The target is bacterial integration host factor subunit alpha.

Target sequence: MTLTKADLIQQVYKKHEGLTKAQATESVEAFLRISKDALISGSDLLLSGFGKFNVKDKSSRRGRNPQTGDELTLEARRVVTFKPSGILRDKINA

Starting minibinder sequence: SAIELLIMMMAALIVYEDVQRELAKQNPPEPPEAEGDEDAKETRETLKQLQSLPKKAQKLAEKESQ

Folding the sequences together gives this model.
């Protein structure tokens, strides 16, 4: 299932009766842009009480194809992971 | 509140997918079973977690409204 920006804007608008739809749109777009730019630039993003995005810069390194055992080069790459907080996991699994 | 949690989960998923899309333009493709399998596995698990969270939060919000 692919969640869209429009879906998020609708939820923000519904939750905050004091906002117009235009204001909800601007707020969501700003949050998404700022968060994306931070992660793309290599900064972690902590959402207190919810979870943390970690950005990992992997250097070029040697690896192996586990099927054949052949060596291969794993090129440098940036990886983003997400770890939910304990509070979030508890709410979901209860 | 469960609705605030849902909003955060939706935002996190959208941010994550946008970031992965942008990184895919710059990162070379890797075989999923190569060395670094732990990193590839962690990425796949993170995506599954993010994709499943809005559905779980929606069900929780429905229970809270009873």

Every structure and binding outcome here is a computed prediction, not an experimental measurement.

Round 1 makes the replacements Glu33Gln, Glu35Arg and Gln49Met. Following these, the target is predicted to be bound about as well as by the starting binder, which remains the working design. Position 33 loses its hydrogen bond to target Gln67 and position 35 leaves target Leu74, while the new methionine meets target Pro84. The losses and gain may offset each other.

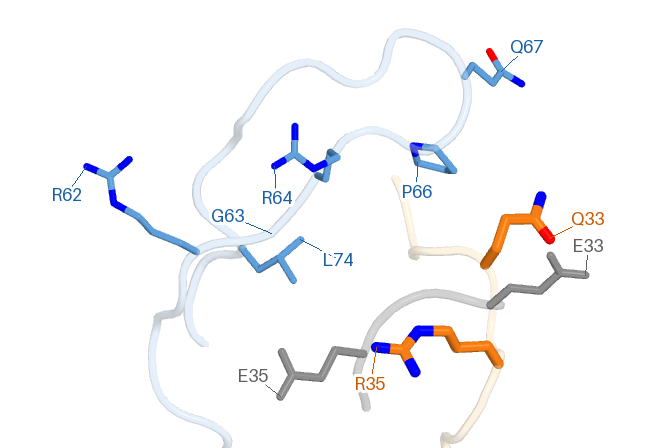
Glu33Gln and Glu35Arg near target Pro66, Gln67 and Leu74, with old side chains gray, new ones orange and target residues blue. These views use one predicted model apiece and draw its polar contacts as dashes; the discussion ignores those that don't recur across predictions.

In round 2, the Tyr16Ala, Gln26Glu and Gln51Glu variant underperforms the working design in predicted binding, and no reliable pose emerges. Of the original residues, only the tyrosine has a steady contact, with target Phe53, so losing its ring is the likeliest cause.

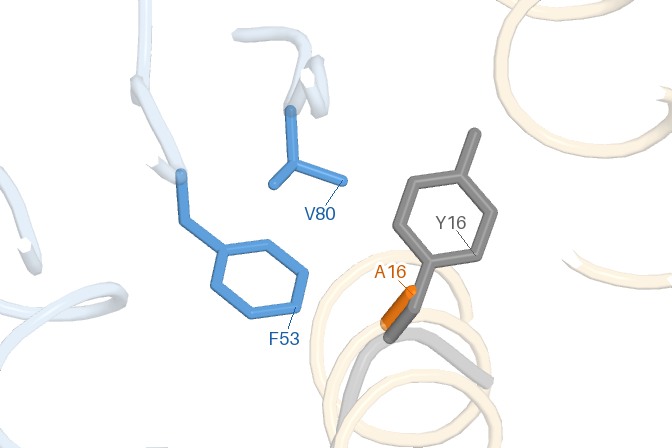
Tyr16Ala beside target Phe53 and Val80.

Round 3 tries Ala11Pro, Glu22Leu and Glu35Leu. In a word, the prediction is worse. The binder's placement becomes uncertain. Its Ala11 normally sits against target Leu8 and Phe31, and proline, lacking a backbone amide hydrogen, may distort the first helix there.

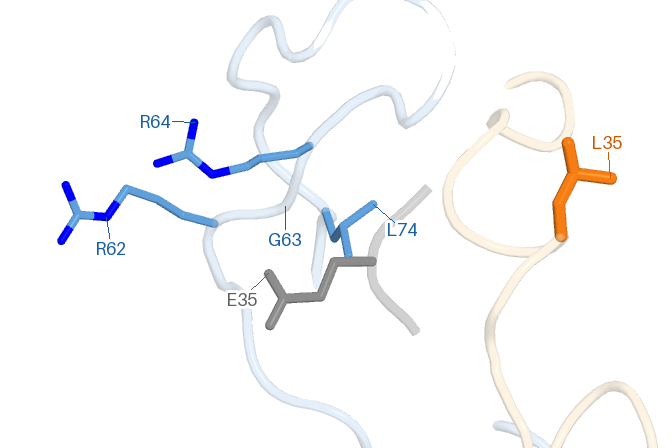
Glu35Leu overlaid on the earlier pose, near target Arg64 and Leu74.

Upon Asn27Glu, Glu33Phe and Thr43Ser in round 4, the complex is expected to form far less readily. In the working design, Asn27 hydrogen-bonds to the backbone of target Arg78, and binder Glu33 to target Gln67. Both links may suffer, but there is no dependable structure to confirm it.

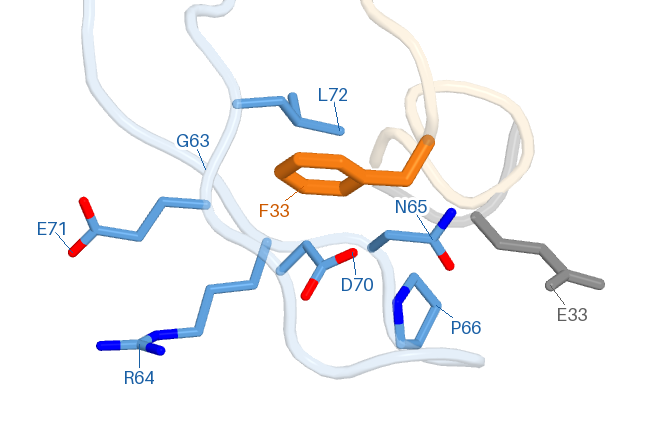
Glu33Phe overlaid on the earlier pose, near target Asn65, Pro66 and Leu72.

Round 5 brings Ile7Ser, Glu17Gln and Val19Glu, and predicted affinity goes down sharply, leaving the pose unresolved. Binder Ile7 ordinarily covers target Gln11, Val12 and Lys15, while binder Val19 fits among target Lys36, Leu39, Ile40 and Val80. A small hydroxyl and a negative charge are probably poor matches for these largely greasy contacts.

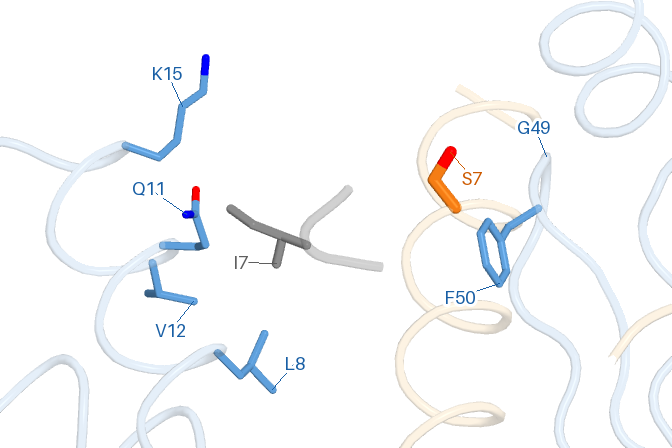
Ile7Ser overlaid on the earlier pose, near target Gln11, Val12 and Lys15.

In round 6's Leu23Ala, Pro28Asp and Lys56Ile variant, the modelled interaction is greatly weakened, with no convincing arrangement of the chains. Alanine probably cannot fill the leucine's place against target Ile40, Arg78 and Val80. The proline lies against target Glu75, where an aspartate could add charge repulsion.

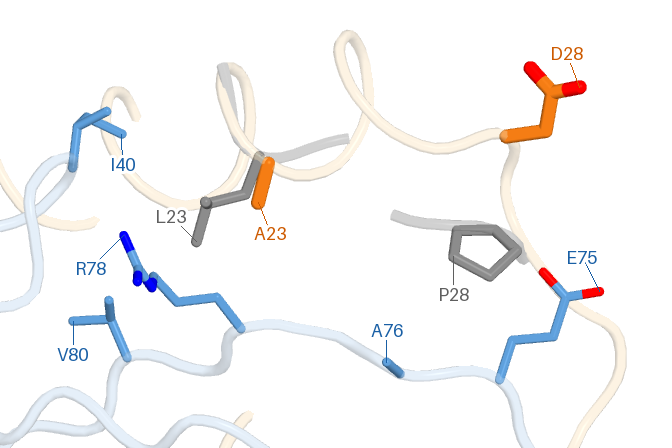
Pro28Asp and Leu23Ala overlaid on the earlier pose, near target Ile40, Glu75 and Arg78.

Following Glu4Asp, Ala34Gly and Glu42Asp in round 7, predicted binding is about level with the working design. Binder Asp4 stays against target Lys15 and adds a salt bridge, while the other two new residues make no lasting contact. Charge pairs often contribute little when water competes for them, which may apply here.

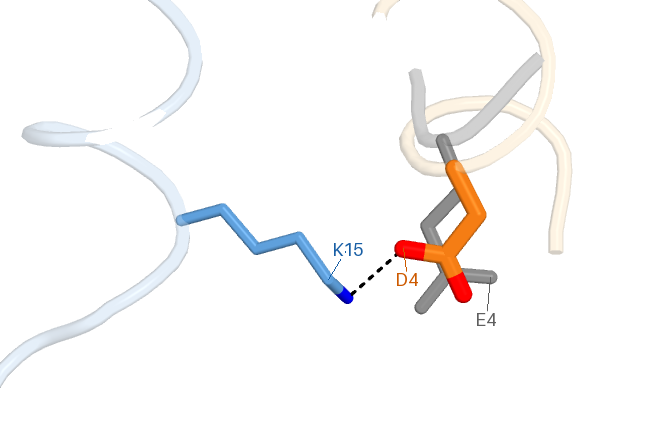
Glu4Asp beside target Lys15.

In round 8, the Glu4Gln, Glu30Trp and Lys56Phe variant's computed binding parallels that of the working design. The glutamine keeps contact with target Lys15, the tryptophan settles on target Arg77, and the phenylalanine reaches target Lys91 and Ile92. Binder Ile14 loses target Leu3, however, and the added aromatic contacts bring no net benefit.

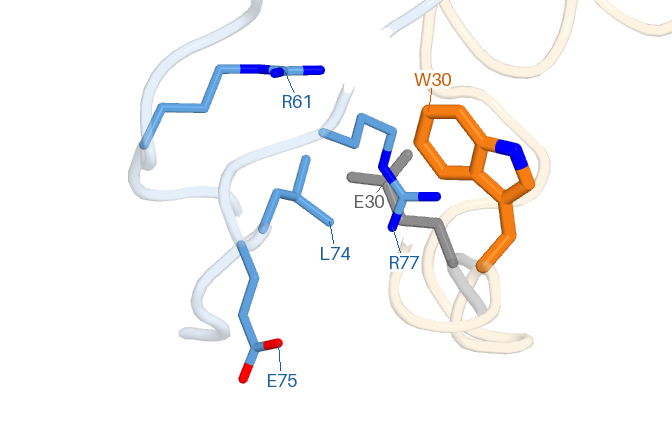
Glu30Trp near target Leu74, Glu75 and Arg77.

Round 9 combines Leu23Phe, Leu50Lys and Leu60Ala. Summed up briefly, the prediction is much worse. No trustworthy pose is available, but binder Leu50 normally rests on target Phe82, an unfriendly neighbor for a buried charge. The bulkier ring near target Ile40 may contribute too.

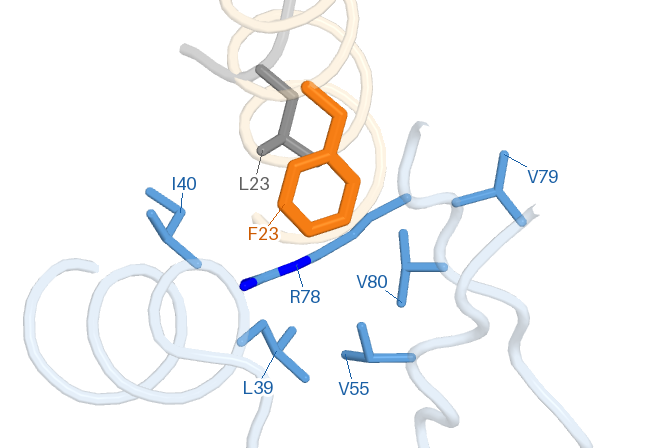
Leu23Phe among target Ile40, Val55, Arg78 and Val80.

Upon Leu5Arg, Glu22Ile and Pro29Tyr in round 10, the complex is predicted to form much less readily, and its geometry is unclear. Binder Leu5 lies against target Phe50 and Lys91, so arginine plausibly spoils a hydrophobic contact while bringing two positive charges together.

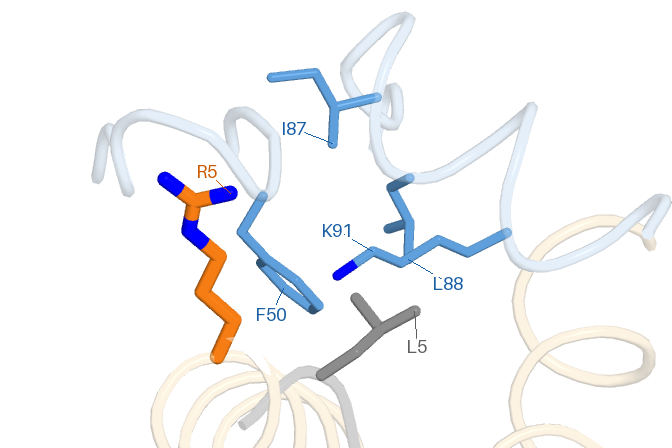
Leu5Arg near target Phe50, Leu88 and Lys91.

Round 11 tests Leu6Phe, Val15Ile and Glu30Leu, and predicted affinity stays about the same. The isoleucine keeps target Leu32 and Ser35 and adds Phe31, while the new leucine meets target Arg77. Binder Asp37 gains a salt bridge to target Arg61, but binder Ala11 and Ile14 lose target Phe31 and Leu3, respectively. The contacts seem to be reshuffled without improving the fit.

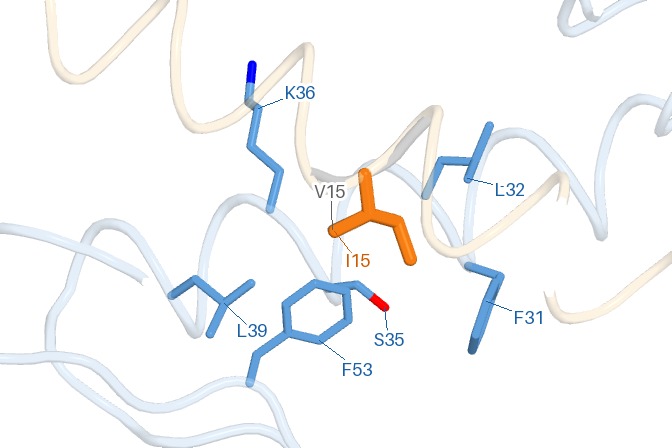
Val15Ile near target Phe31, Leu32 and Ser35.

In round 12's Leu6Val, Met9Leu and Leu50Ile variant, the computed interaction is weakened and the pose is in doubt. Binder Met9 and Leu50 normally touch target Phe50 and Phe82, respectively. All three replacements remain hydrophobic, so side-chain shape, or the lower helix preference of valine and isoleucine, may be responsible.

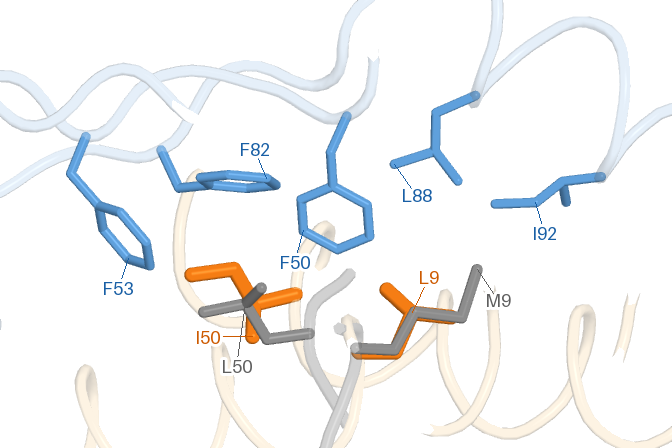
Leu50Ile and Met9Leu near target Phe50, Phe53 and Phe82.

Following Ile14Leu, Gln20Ala and Gln51Glu in round 13, the target is predicted to be bound better, and all three enter the working design. Leucine retains the isoleucine's partners, target Leu3, Thr4, Leu8 and Leu32. Position 20 still only grazes target Val80, while the glutamate newly reaches target Met1. Binder Val15 trades target Leu32 for Phe31 and Phe53, and binder Leu23 gains target Val55. The first helix may be seated better, though no single replacement can take the credit.

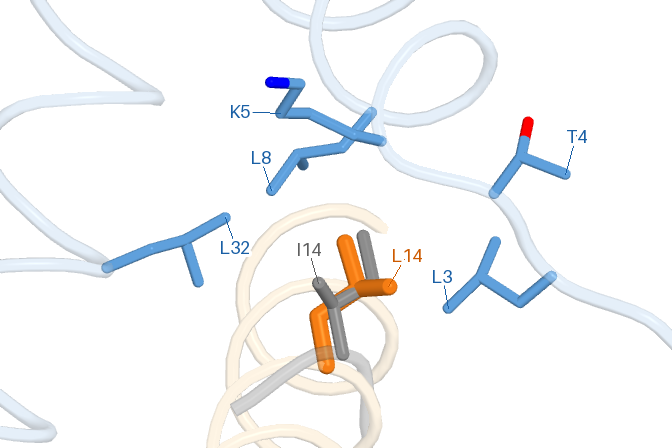
Ile14Leu among target Leu3, Thr4, Leu8 and Leu32.

In round 14, the Val19Tyr, Glu33Phe and Ala34Val variant's predicted binding falls far short of the working design, with no clear pose. Tyrosine may be too large for the valine's niche among target Lys36, Leu39 and Val80. The phenylalanine could also disturb contacts with target Pro66 and Gln67.

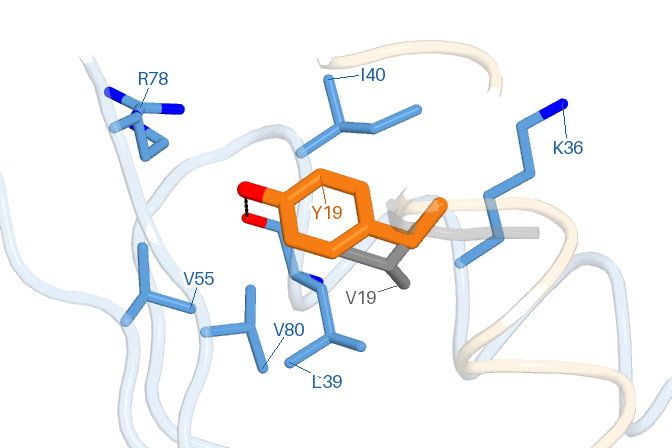
Val19Tyr near target Lys36, Leu39 and Val80.

Round 15 introduces Met9Ala, Asp37His and Glu38Pro. In short, the prediction is far better, and this becomes the working design. The alanine sits against target Phe50, which the methionine by now only brushes. Position 37 gives up target Val79 and a salt bridge with target Lys58 to meet target Leu74. The proline makes no steady contact, but it begins the third helix, where its rigidity may help. Binder Tyr16 also gains a hydrogen bond to the backbone of target Val80. Any of these changes could contribute.

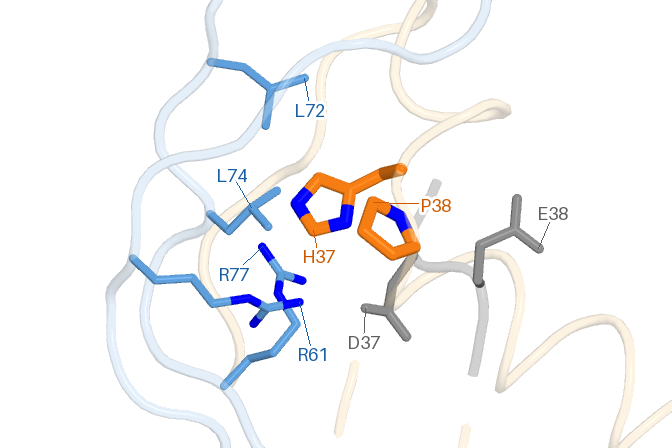
Asp37His and Glu38Pro near target Arg61, Leu74 and Arg77, with the old binder overlaid on the new pose.

Upon Leu5Met, Leu23Phe and Glu42Gln in round 16, the complex is expected to form less readily. The phenylalanine spreads onto target Val55, Val79 and Val80, but position 5 leaves target Phe50, and the glutamine forfeits salt bridges to target Lys56 and Lys58. Binder Tyr16 loses its hydrogen bond as well. These losses appear to outweigh the extra packing.

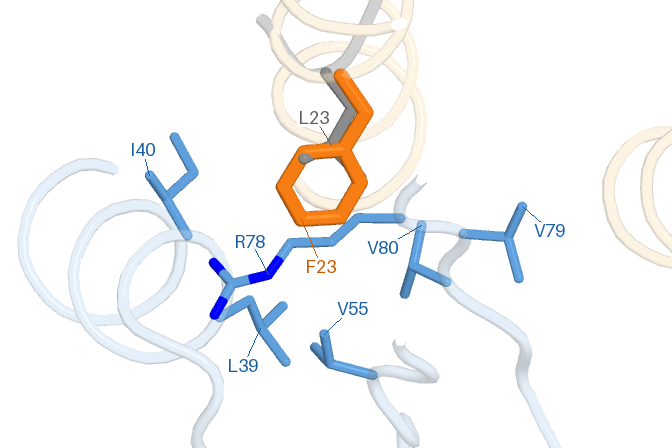
Leu23Phe near target Ile40, Val55, Val79 and Val80.

Round 17 makes Val19Lys, Leu23Ala and Pro54Asp, and predicted affinity drops steeply. The binder cannot be placed reliably. Lysine would put a positive charge beside target Lys36 and Leu39, while alanine would withdraw from target Ile40 and Arg78, probably undermining neighboring turns of the first helix.

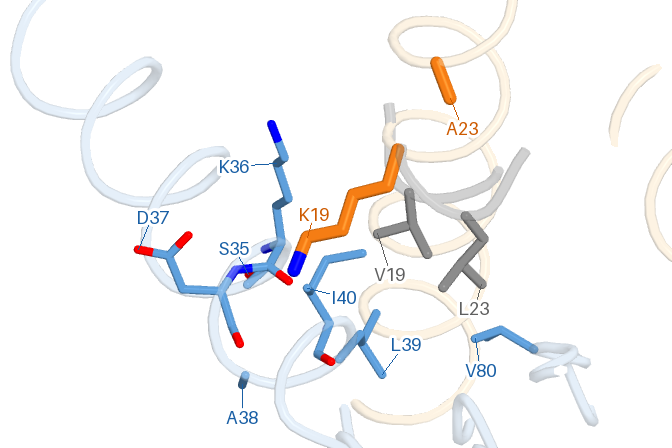
Val19Lys and Leu23Ala overlaid on the earlier pose, near target Lys36, Leu39 and Ile40.

In round 18's Gln26Glu, Pro29Leu and Gly36Thr variant, the modelled interaction is strengthened, and all three join the working design. Each replaces a residue with little or no contact. The glutamate forms a salt bridge with target Arg78, the leucine lies along target Arg77, and the threonine meets target Pro66. Binder Asn27 adds hydrogen bonds to target Glu75, Ala76 and Arg77, suggesting a better anchored loop. Since Gln26Glu and Gln51Glu are now both accommodated, Tyr16Ala looks more clearly to blame for round 2.

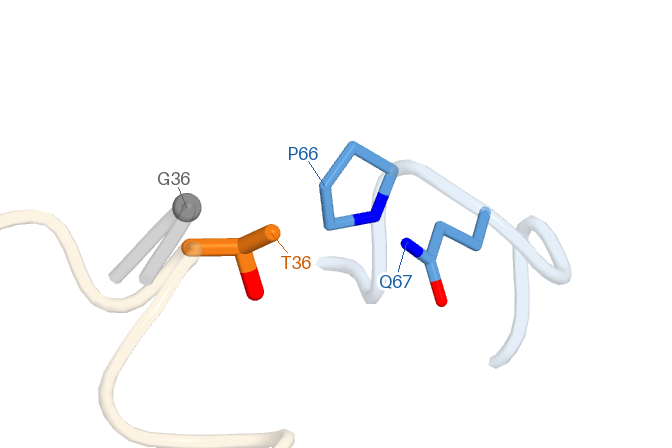
Gly36Thr beside target Pro66 and Gln67.

In round 19, the Ile7Arg, Ala11Trp and Tyr16Ile variant greatly underperforms the working design in predicted binding and yields no credible pose. Arginine would approach target Lys15, tryptophan may crowd target Phe31, and isoleucine cannot supply the tyrosine's hydrogen bond to target Val80. Each is a plausible cause.

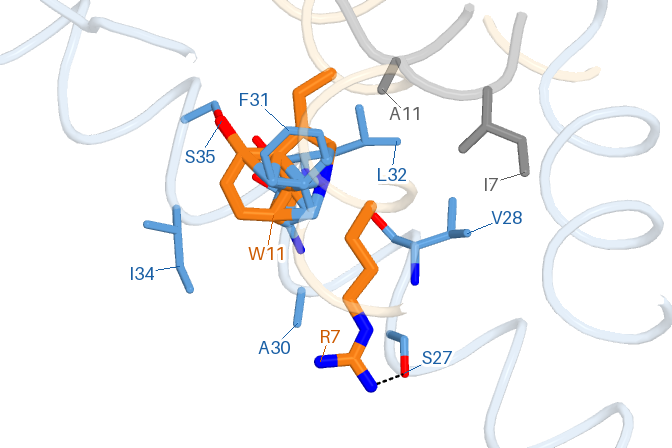
Ala11Trp and Ile7Arg overlaid on the earlier pose, with target Val28, Phe31 and Leu32.

The best design overall comes from round 18 and is predicted to bind far better than the start. It carries Met9Ala, Ile14Leu, Gln20Ala, Gln26Glu, Pro29Leu, Gly36Thr, Asp37His, Glu38Pro and Gln51Glu.

Final sequence: SAIELLIMAMAALLVYEDVARELAKENPLEPPEAETHPDAKETRETLKQLESLPKKAQKLAEKESQ

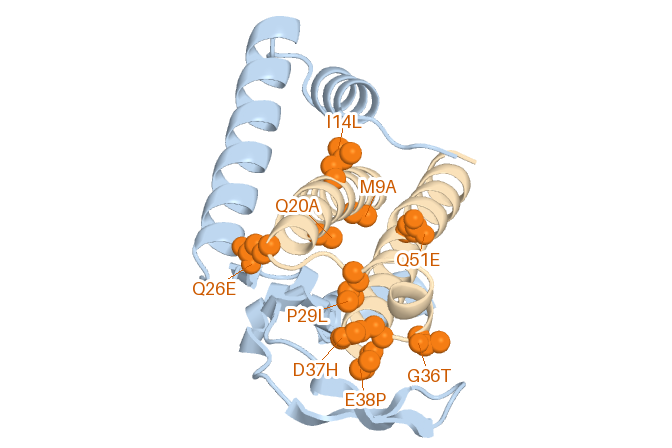
The final complex, with the target pale blue, the binder pale orange and side chains that differ from the start as orange spheres.

For this target, the predictions favor a first helix with a closely fitted hydrophobic face. Binder Ile7, Met10 and Leu14 cover the target's stretch from Leu3 to Lys15, while binder Leu5 and Met8 meet target Phe50. Small alanines at binder positions 9, 11 and 12 sit against the target's phenylalanines, and position 15 accepts valine or isoleucine. Tyrosine at 16 offers both a ring for target Phe53 and a hydrogen bond to the target backbone. A compact valine at 19 and a leucine at 23 suit the patch around target Leu39 and Ile40.

Beyond that face, the predictions favor acidic residues opposite the target's basic strands, with binder Glu26 at target Arg78, binder Asp39 at target Arg61, and binder Glu42 at target Lys56 and Lys58. The binder also draws on hydrogen bonds from Asn27, packing at positions 29, 36 and 37, and a leucine at 50 against target Phe53 and Phe82.

Because the replacements come in groups, the cautions are inferences. The predictions favor binders that avoid charged or polar side chains at 5, 7, 19 and 50, proline at 11, bulky rings at 11, 19 and 23, a smaller residue at 16 or 23, and loss of the negative charge at 42.